Side-chain changes in a nanobody designed against histidinol-phosphate transaminase

Target, histidinol-phosphate transaminase (possibly a single domain of it): MQVKDALVGERRRLMAALADVPYLEPYPSHANFILCKVQGRDAKGVKDALANKGIMVRHYAKKELSGFIRISVGKPEHTDALLEALHSI

Starting nanobody, numbered sequentially along the chain: QVQLQESGGGLVQPGGSLRLSCAASGTTLSLYYSGWYRQAPGKERELVASITRRGNIVYAESVEGRFTISRDNVKNTLYLQMNSLKPEDTAMYYCRDSRPGSWGQGTQVTVSS

Modelled complex:
């Protein structure tokens, strides 16, 4: 499945790169997104800081999810922009 | 301005080897995320191998065990050693660094029996 191969590859790259970010703990995923626990920082604060750099991730106010952000698996260019922003905030 | 120059492609028989190089200027590869992608006709561009800032390496399942990514920080050059090449590896190969930029022209790898 050609589309599946590209998505799987970019998801694997994003997973490894997110594990490289000290304040994130990414969770294994078979979907087109990765759920990340935010450690040592406010998760909504991370979402807002990324948004100020033009990078959109999801954050949920529900108590069970308020310590997390959800990052979509996208094209390589989007992954690169996300990673640059994550290391600058 | 970041510039990436791919080289080392060519025509090779199945089972053969090639080493791709990506000379980088305007960036320091060890400070960012780098990788190799490939695109065969009619397919989407897909990850081949990547290396994180801390040196963690990821390979596509289809190339794991046959390809080796490495980074030479002195020469500021990214490499892809491709062994046991198969016709399915035929594609245009692109180097990418994580800073915002365009894709380069790539280097063609053709594996034919």
């Amino acid at each position: 499945m050609q589309v599946k191969d590209a998505l799987v590859g970019e998801r694997r790259r994003l997973m490894a790169a997110l594990a490289d970010v000290p304040y994130l703990e990414p969770y294994p995923s078979h979907a087109n997104f990765i759920l990340c626990k935010v450690q040592g920082r406010d998760a909504k604060g991370v979402k807002d800081a990324l948004a100020n750099k033009g990078i959109m991730v999801r954050h949920y106010a529900k108590k069970e999810l308020s310590g997390f952000i959800r990052i979509s698996v996208g094209k390589p260019e989007h992954t690169d922009a996300l990673l640059e922003a994550l290391h600058s905030i | 301005q970041v510039q990436l120059q791919e080289s080392g492609g060519g025509l090779v028989q199945p089972g053969g080897s090639l080493r791709l190089s990506c000379a980088a200027s305007g960036t320091t590869l060890s400070l960012y995320y780098s990788g190799w992608y490939r695109q065969a006709p009619g397919k989407e561009r897909e990850l081949v191998a990547s290396i994180t800032r801390r040196g963690n390496i990821v390979y596509a399942e289809s190339v794991e065990g046959r390809f080796t990514i490495s980074r030479d920080n002195v020469k500021n050059t990214l490499y892809l050693q491709m062994n046991s090449l198969k016709p399915e590896d035929t594609a245009m190969y692109y180097c990418r660094d994580s800073r915002p930029g365009s894709w380069g022209q790539g280097t063609q790898v053709t594996v034919s029996s």

All structures and outcomes here are computed, so any change in binding is a prediction and not a measurement.

(1) Arg54Gln + Val58Phe is predicted to be very harmful relative to the starting nanobody, which is the first template (the best design so far). In the template's CDR2 loop, Arg54 forms a salt bridge and a backbone hydrogen bond with target Asp20, while Val58 rests against target Arg12. The variant cannot be placed reliably on the target, so its contacts are unknown. Lost charge at 54 and added bulk at 58 are both plausible causes.

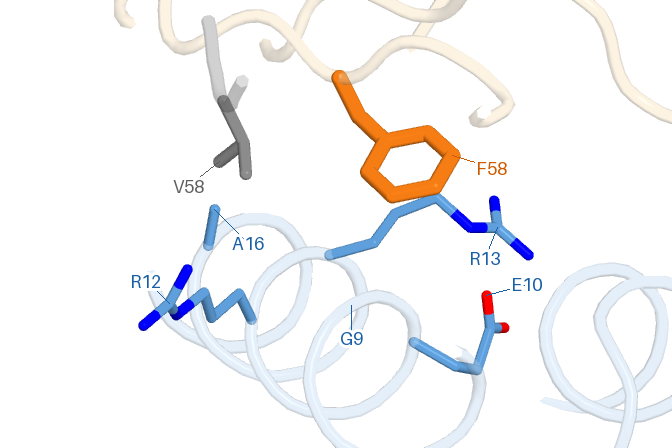
Val58Phe near target Glu10, Arg12, Arg13 and Ala16, with the old side chain in gray, the new one in orange and target residues in blue. The close-ups each come from a single predicted structure, whose polar contacts are dashed; some don't hold up in repeat predictions, and the text doesn't count them.

(2) For Thr52Tyr + Arg53Gln, also in CDR2, the predicted effect is strongly harmful. The template's Thr52 lies against target Ala16 and Asp20, and its Arg53 touches and hydrogen-bonds to target His87. No dependable complex emerges for the variant. A tyrosine ring may be too large for a position so close to the target helix, although the shorter, neutral Gln53 could also contribute.

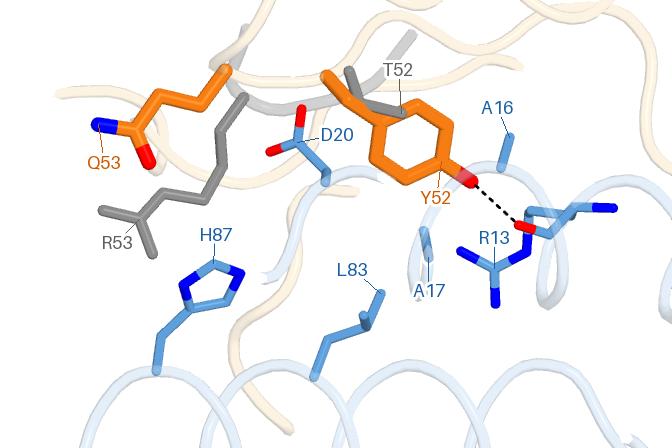
Thr52Tyr + Arg53Gln, with target Ala16, Ala17, Asp20 and His87.

(3) Tyr33Val + Thr52Ser + Asn56Arg is predicted to be harmless but no improvement, and the template is kept. In CDR1, Tyr33 lies across target Ala17, Leu83 and His87 and hydrogen-bonds to Asp20 and His87; valine reaches only Arg13 and Ala17. Ser52 hydrogen-bonds to target Asp20. In CDR2, Asn56 only grazes that aspartate, whereas arginine forms a salt bridge with it and extends over target Ala16 and Ala19. Elsewhere, binder Tyr32 takes the place of Arg53 against target His87, and binder Glu64 loses its salt bridge to target Arg12. Gains around Asp20 may offset these losses.

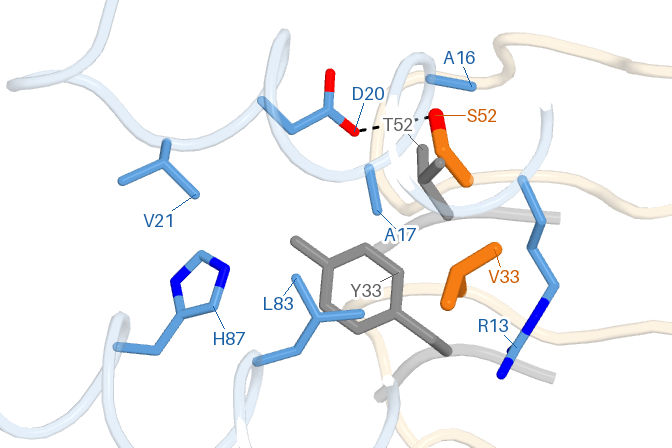
Tyr33Val + Thr52Ser among target Arg13, Ala17, Asp20, Leu83 and His87.

(4) Arg53Trp + Asn56Val + Arg99Phe is expected to be severely harmful, and the model finds no convincing binding arrangement. In the template, Arg53 engages target His87, while Asn56 and the CDR3 residue Arg99 only brush target Asp20 and Glu84, respectively. Placing hydrophobic side chains beside these polar groups may be a poor match, but no single change can be blamed.

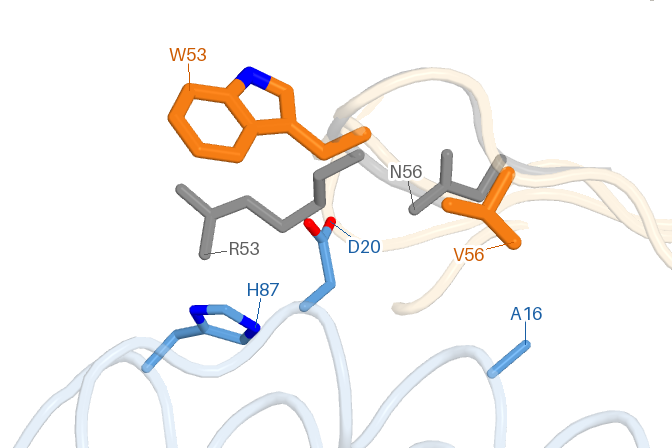
Arg53Trp + Asn56Val beside target Ala16, Asp20 and His87.

(5) Arg54Lys + Asn56Arg is predicted to be helpful, and the variant becomes the template. Lys54 retains the backbone hydrogen bond and close contact with target Asp20 but gives up the salt bridge. Arg56 now supplies that bridge and also covers target Ala16 and Ala19, while binder Thr52 gains contact with target Ala17. Position 56 may be the better place from which to pair with the aspartate, since the arginine can also lay its aliphatic stem along the alanines.

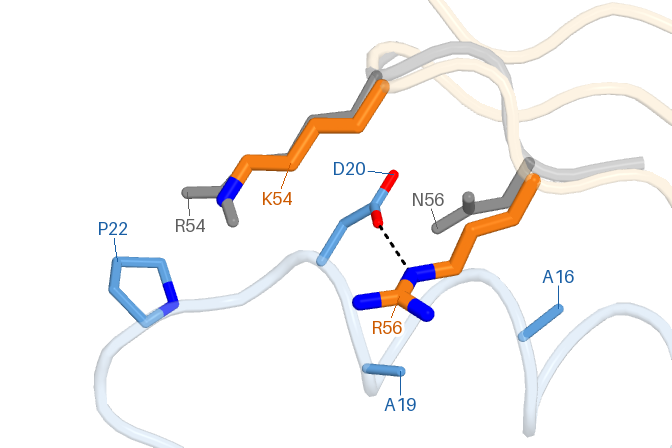
Arg54Lys + Asn56Arg, with target Ala16, Ala19, Asp20 and Pro22.

(6) With Lys54Gly + Tyr59Arg + Ser98Arg, the prediction is very harmful, and the variant has no trustworthy position on the target. The template's Lys54 and Tyr59 hydrogen-bond through their backbones to target Asp20 and Arg12, respectively, and Ser98 in CDR3 sits against target Asp80. Backbone bonds can survive substitution, but glycine may loosen CDR2, and Arg59 would bring positive charge near target Arg12. Neither explanation can be checked without a reliable structure.

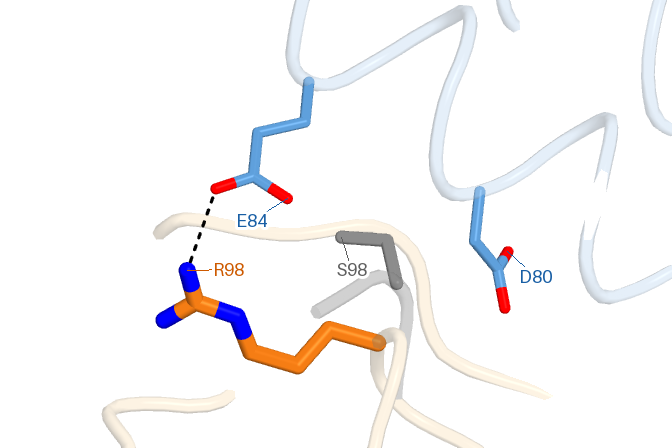
Ser98Arg near target Asp80 and Glu84.

(7) Arg53Ala + Ser98Arg is predicted to be harmful. Alanine loses the contact and hydrogen bond that Arg53 makes with target His87, and comes only marginally within reach of target Asp20. Arg98 leaves target Asp80 for a salt bridge with Glu84, and binder Lys54 gains a hydrogen bond to the backbone of target Asp20. The new interactions apparently do not repay those given up, so an added salt bridge does not by itself mark a better design.

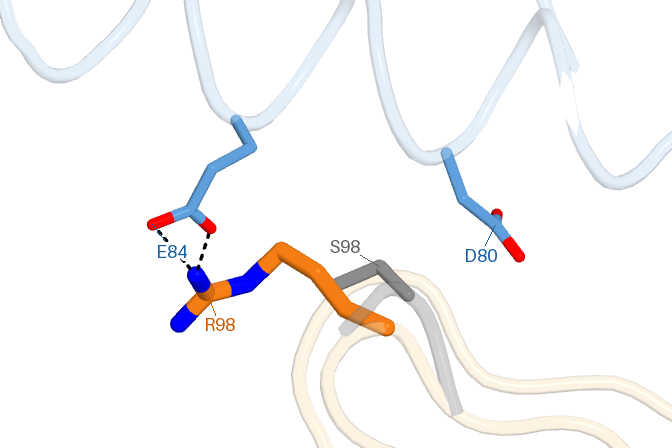
Ser98Arg, shown with target Asp80 and Glu84.

(8) The prediction for Ser50Tyr + Arg56Lys is harmful. Tyr50 in CDR2 keeps the serine's contact with target Arg13 and adds a hydrogen bond to it. Lys56, however, only skims target Ala16, without the arginine's Asp20 salt bridge or Ala19 contact. Binder Arg53 gains a backbone hydrogen bond to target Asp20, but Thr52 and Ser98 lose touch with target Ala17 and Asp80. The contacts suggest that positive charge alone is insufficient at 56, where arginine offers longer reach and a broad hydrogen-bonding tip.

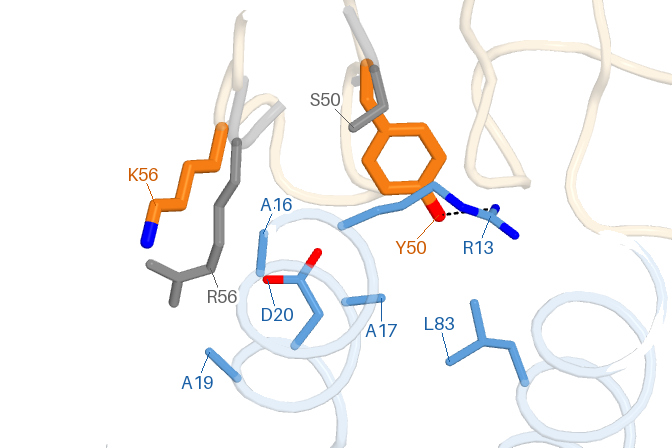
Ser50Tyr + Arg56Lys among target Arg13, Ala16, Ala19 and Asp20.

(9) Tyr32Trp + Arg96His is predicted to be helpful and gives the next template. In CDR1, Tyr32 has only a glancing contact with target Glu84, and tryptophan makes no persistent contact in this model. In CDR3, Arg96 touches target Glu77 and forms a salt bridge with Asp80, whereas histidine simply hydrogen-bonds to Asp80. Binder Arg99 gains a salt bridge to target Glu84, while Trp103 loses target Glu77 and Thr52 loses target Ala17. The smaller histidine may let CDR3 settle differently, but the contacts do not clearly explain the gain.

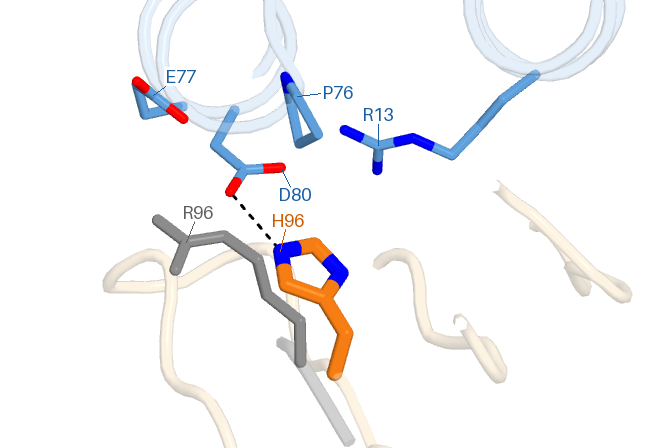
Arg96His, with target Arg13, Pro76, Glu77 and Asp80.

(10) Thr52Ser + Pro100Ile + Gly101Ser is computed to be helpful, and all three changes pass into the template. Ser52 keeps the threonine's hydrogen bond to target Asp20 with less surface contact. In CDR3, neither proline nor isoleucine at 100 touches the target consistently, but Ser101 rests on and hydrogen-bonds to target Asp80, which glycine hardly reaches. Binder Tyr33 adds contact with target Asp20 and a backbone hydrogen bond to Arg13. Binder Trp103 regains its hydrogen bond to target Glu77, while Arg53 releases target His87. Small hydroxyl side chains appear to suit both aspartates, though the contributions cannot be separated.

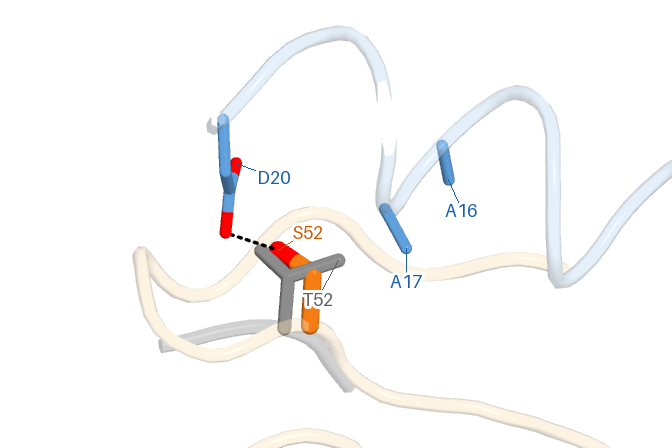
Thr52Ser beside target Ala16, Ala17 and Asp20.

(11) Ser52Arg + Arg99Lys + Ser101Glu is predicted to be highly harmful, leaving no credible model of the complex. The replaced residues all bind target acids: Ser52 to Asp20, Arg99 to Glu84 and Ser101 to Asp80. Arginine probably lacks room at 52, as tyrosine may have in variant 2. Glu101 would also put a negative charge beside target Asp80, and lysine may not reproduce the bridge to Glu84.

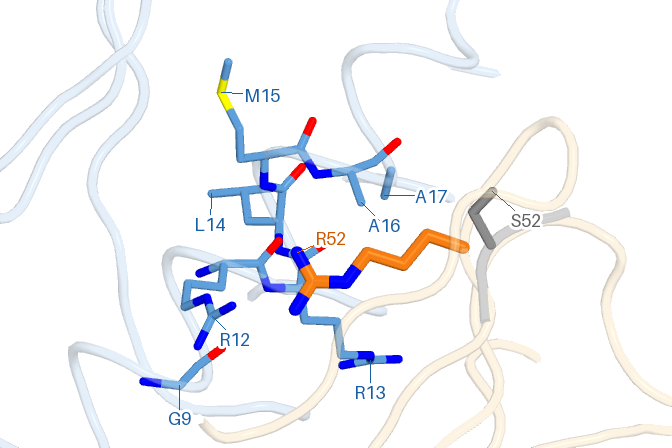
Ser52Arg, with the variant laid onto the template's pose, near target Arg12, Arg13, Ala16 and Ala17.

(12) Arg56Asn + His96Arg + Ser101Gly, which restores three starting residues, is predicted to be harmful. Asn56 hydrogen-bonds to target Asp20 and the Ala16 backbone, but lacks the arginine's salt bridge, its cover of the alanines and its hydrogen bond to the Ala19 backbone. Arg96 again touches target Glu77 and pairs with Asp80, while Gly101 loses Asp80. Binder Tyr33 loses its backbone bond to target Arg13. New hydrogen bonds from binder Arg53 to target His87 and from binder Ser98 to target Glu84 do not appear to compensate.

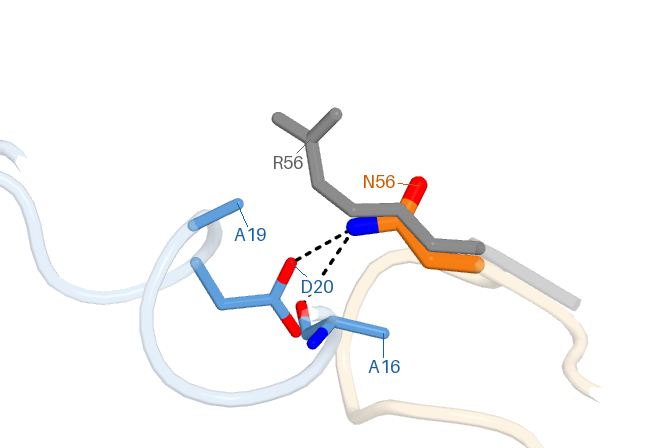
Arg56Asn, with target Ala16, Ala19 and Asp20.

(13) A harmful effect is predicted for Arg56Lys + His96Arg. Lys56 keeps only the contact with target Ala16 and, as in variant 8, fails to bridge to Asp20. Arg96 forms its salt bridge with target Asp80, but binder Ser101 loses its hold on that residue, and Tyr33 again loses its backbone bond to target Arg13. Arginine at 96 may therefore compete with the serine, whereas histidine shares the aspartate with it.

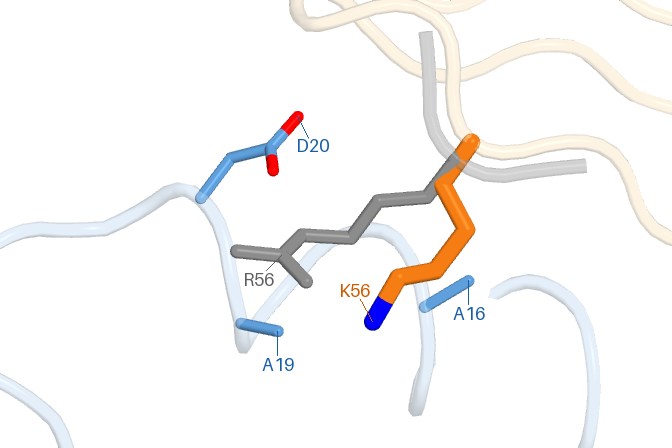
Arg56Lys near target Ala16, Ala19 and Asp20.

(14) Trp32Tyr + Ser98Asn is predicted to be very harmful. In the current template Trp32 lies against target His87, a contact that the smaller tyrosine does not maintain. Asn98 touches target Asp80 just as serine does. Binder Arg53 gains a hydrogen bond to target His87, and His96 gains contact with target Asp80. Loss of the tryptophan contact may matter, but these modest differences do not account for so large a decline.

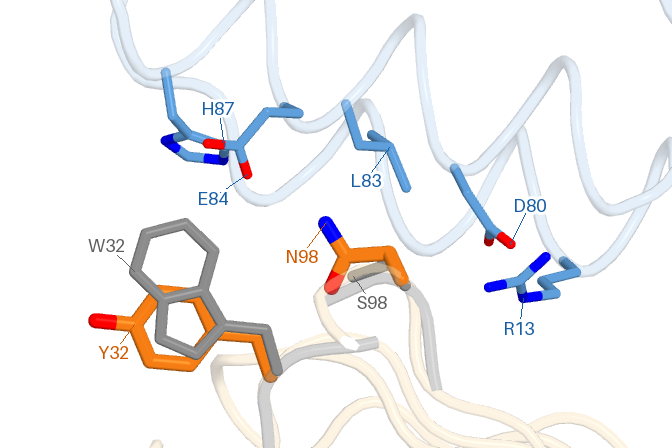
Trp32Tyr + Ser98Asn, with target Asp80, Leu83, Glu84 and His87.

(15) In the prediction, Tyr33Val + His96Arg is strongly harmful. Valine still touches target Ala17 and Leu83 but loses the tyrosine's interactions with Arg13, Asp20 and His87. Arg96 bridges to target Asp80, and binder Ser101 again loses its hydrogen bond there. Binder Arg56 also loses its bond to the target Ala19 backbone, although Trp32, Tyr37 and Arg53 pick up contacts. The decline exceeds those of the other His96Arg variants, which points toward the missing ring. Valine's tolerance in variant 3 may reflect compensation by Ser52 and Arg56, which this template already has.

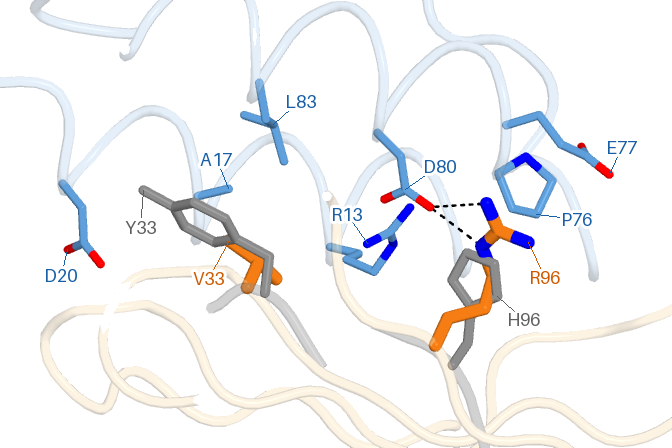
Tyr33Val + His96Arg among target Arg13, Ala17, Asp20, Asp80 and Leu83.

(16) Ser52Arg + Arg56Lys is predicted to be severely harmful, and the variant's placement on the target is unresolved. The changes replace the serine that hydrogen-bonds to target Asp20 and the arginine that forms a salt bridge with it. Variants 8 and 13 retain a defined complex with Lys56, whereas neither Arg52 variant does, so crowding at 52 is the likelier main cause.

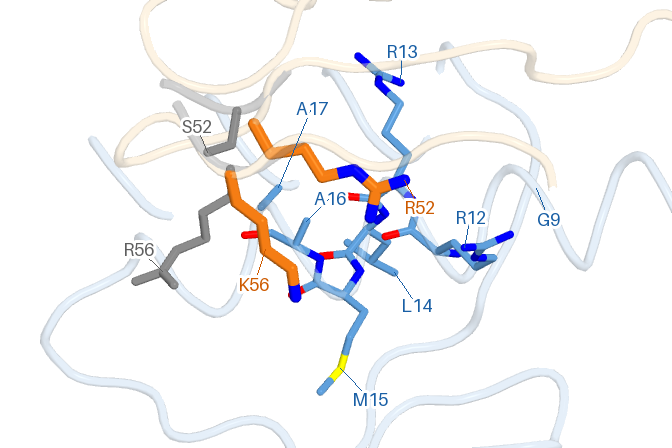
Ser52Arg + Arg56Lys, with the variant laid onto the template's pose, near target Arg12, Arg13, Ala16 and Ala17.

The best design overall is variant 10, which carries Tyr32Trp + Thr52Ser + Arg54Lys + Asn56Arg + Arg96His + Pro100Ile + Gly101Ser. It is predicted to bind far better than the starting nanobody, and its interface is modelled with confidence.

Final sequence: QVQLQESGGGLVQPGGSLRLSCAASGTTLSLWYSGWYRQAPGKERELVASISRKGRIVYAESVEGRFTISRDNVKNTLYLQMNSLKPEDTAMYYCHDSRISSWGQGTQVTVSS

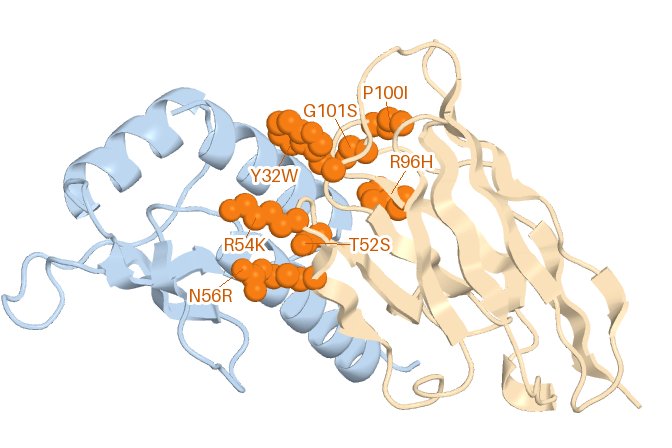
The final complex, with the target in pale blue, the binder in pale orange and side chains that differ from the start as orange spheres.

The predictions favor a binder that engages two helical stretches of the target, one bearing Asp20 and the other Asp80. At target Asp20, they favor a small hydroxyl side chain at binder position 52, backbone hydrogen bonds from 53 and 54, and an arginine at 56 that also covers target Ala16 and Ala19. At target Asp80, they favor compact polar residues, namely binder His96, Ser98 and Ser101, with Arg99 reaching target Glu84. Between the helices, binder Tyr33 spans target Ala17, Leu83 and His87, and Trp32 adds a second ring against His87. Framework residues Tyr37, Leu47 and Trp103 contact target Arg13, Pro76 and Glu77 between them, but these positions are not varied.

The predictions argue against bulk at binder position 52, lysine at 56, a return to arginine at 96 and shrinking the rings at 32 and 33. Variants that replace Arg53 or Ser98, or put an acid at 101, also fare poorly. Each of these preferences is inferred from combined changes, but together they favor side chains that fit the available space over extra positive charge aimed at the target's acids.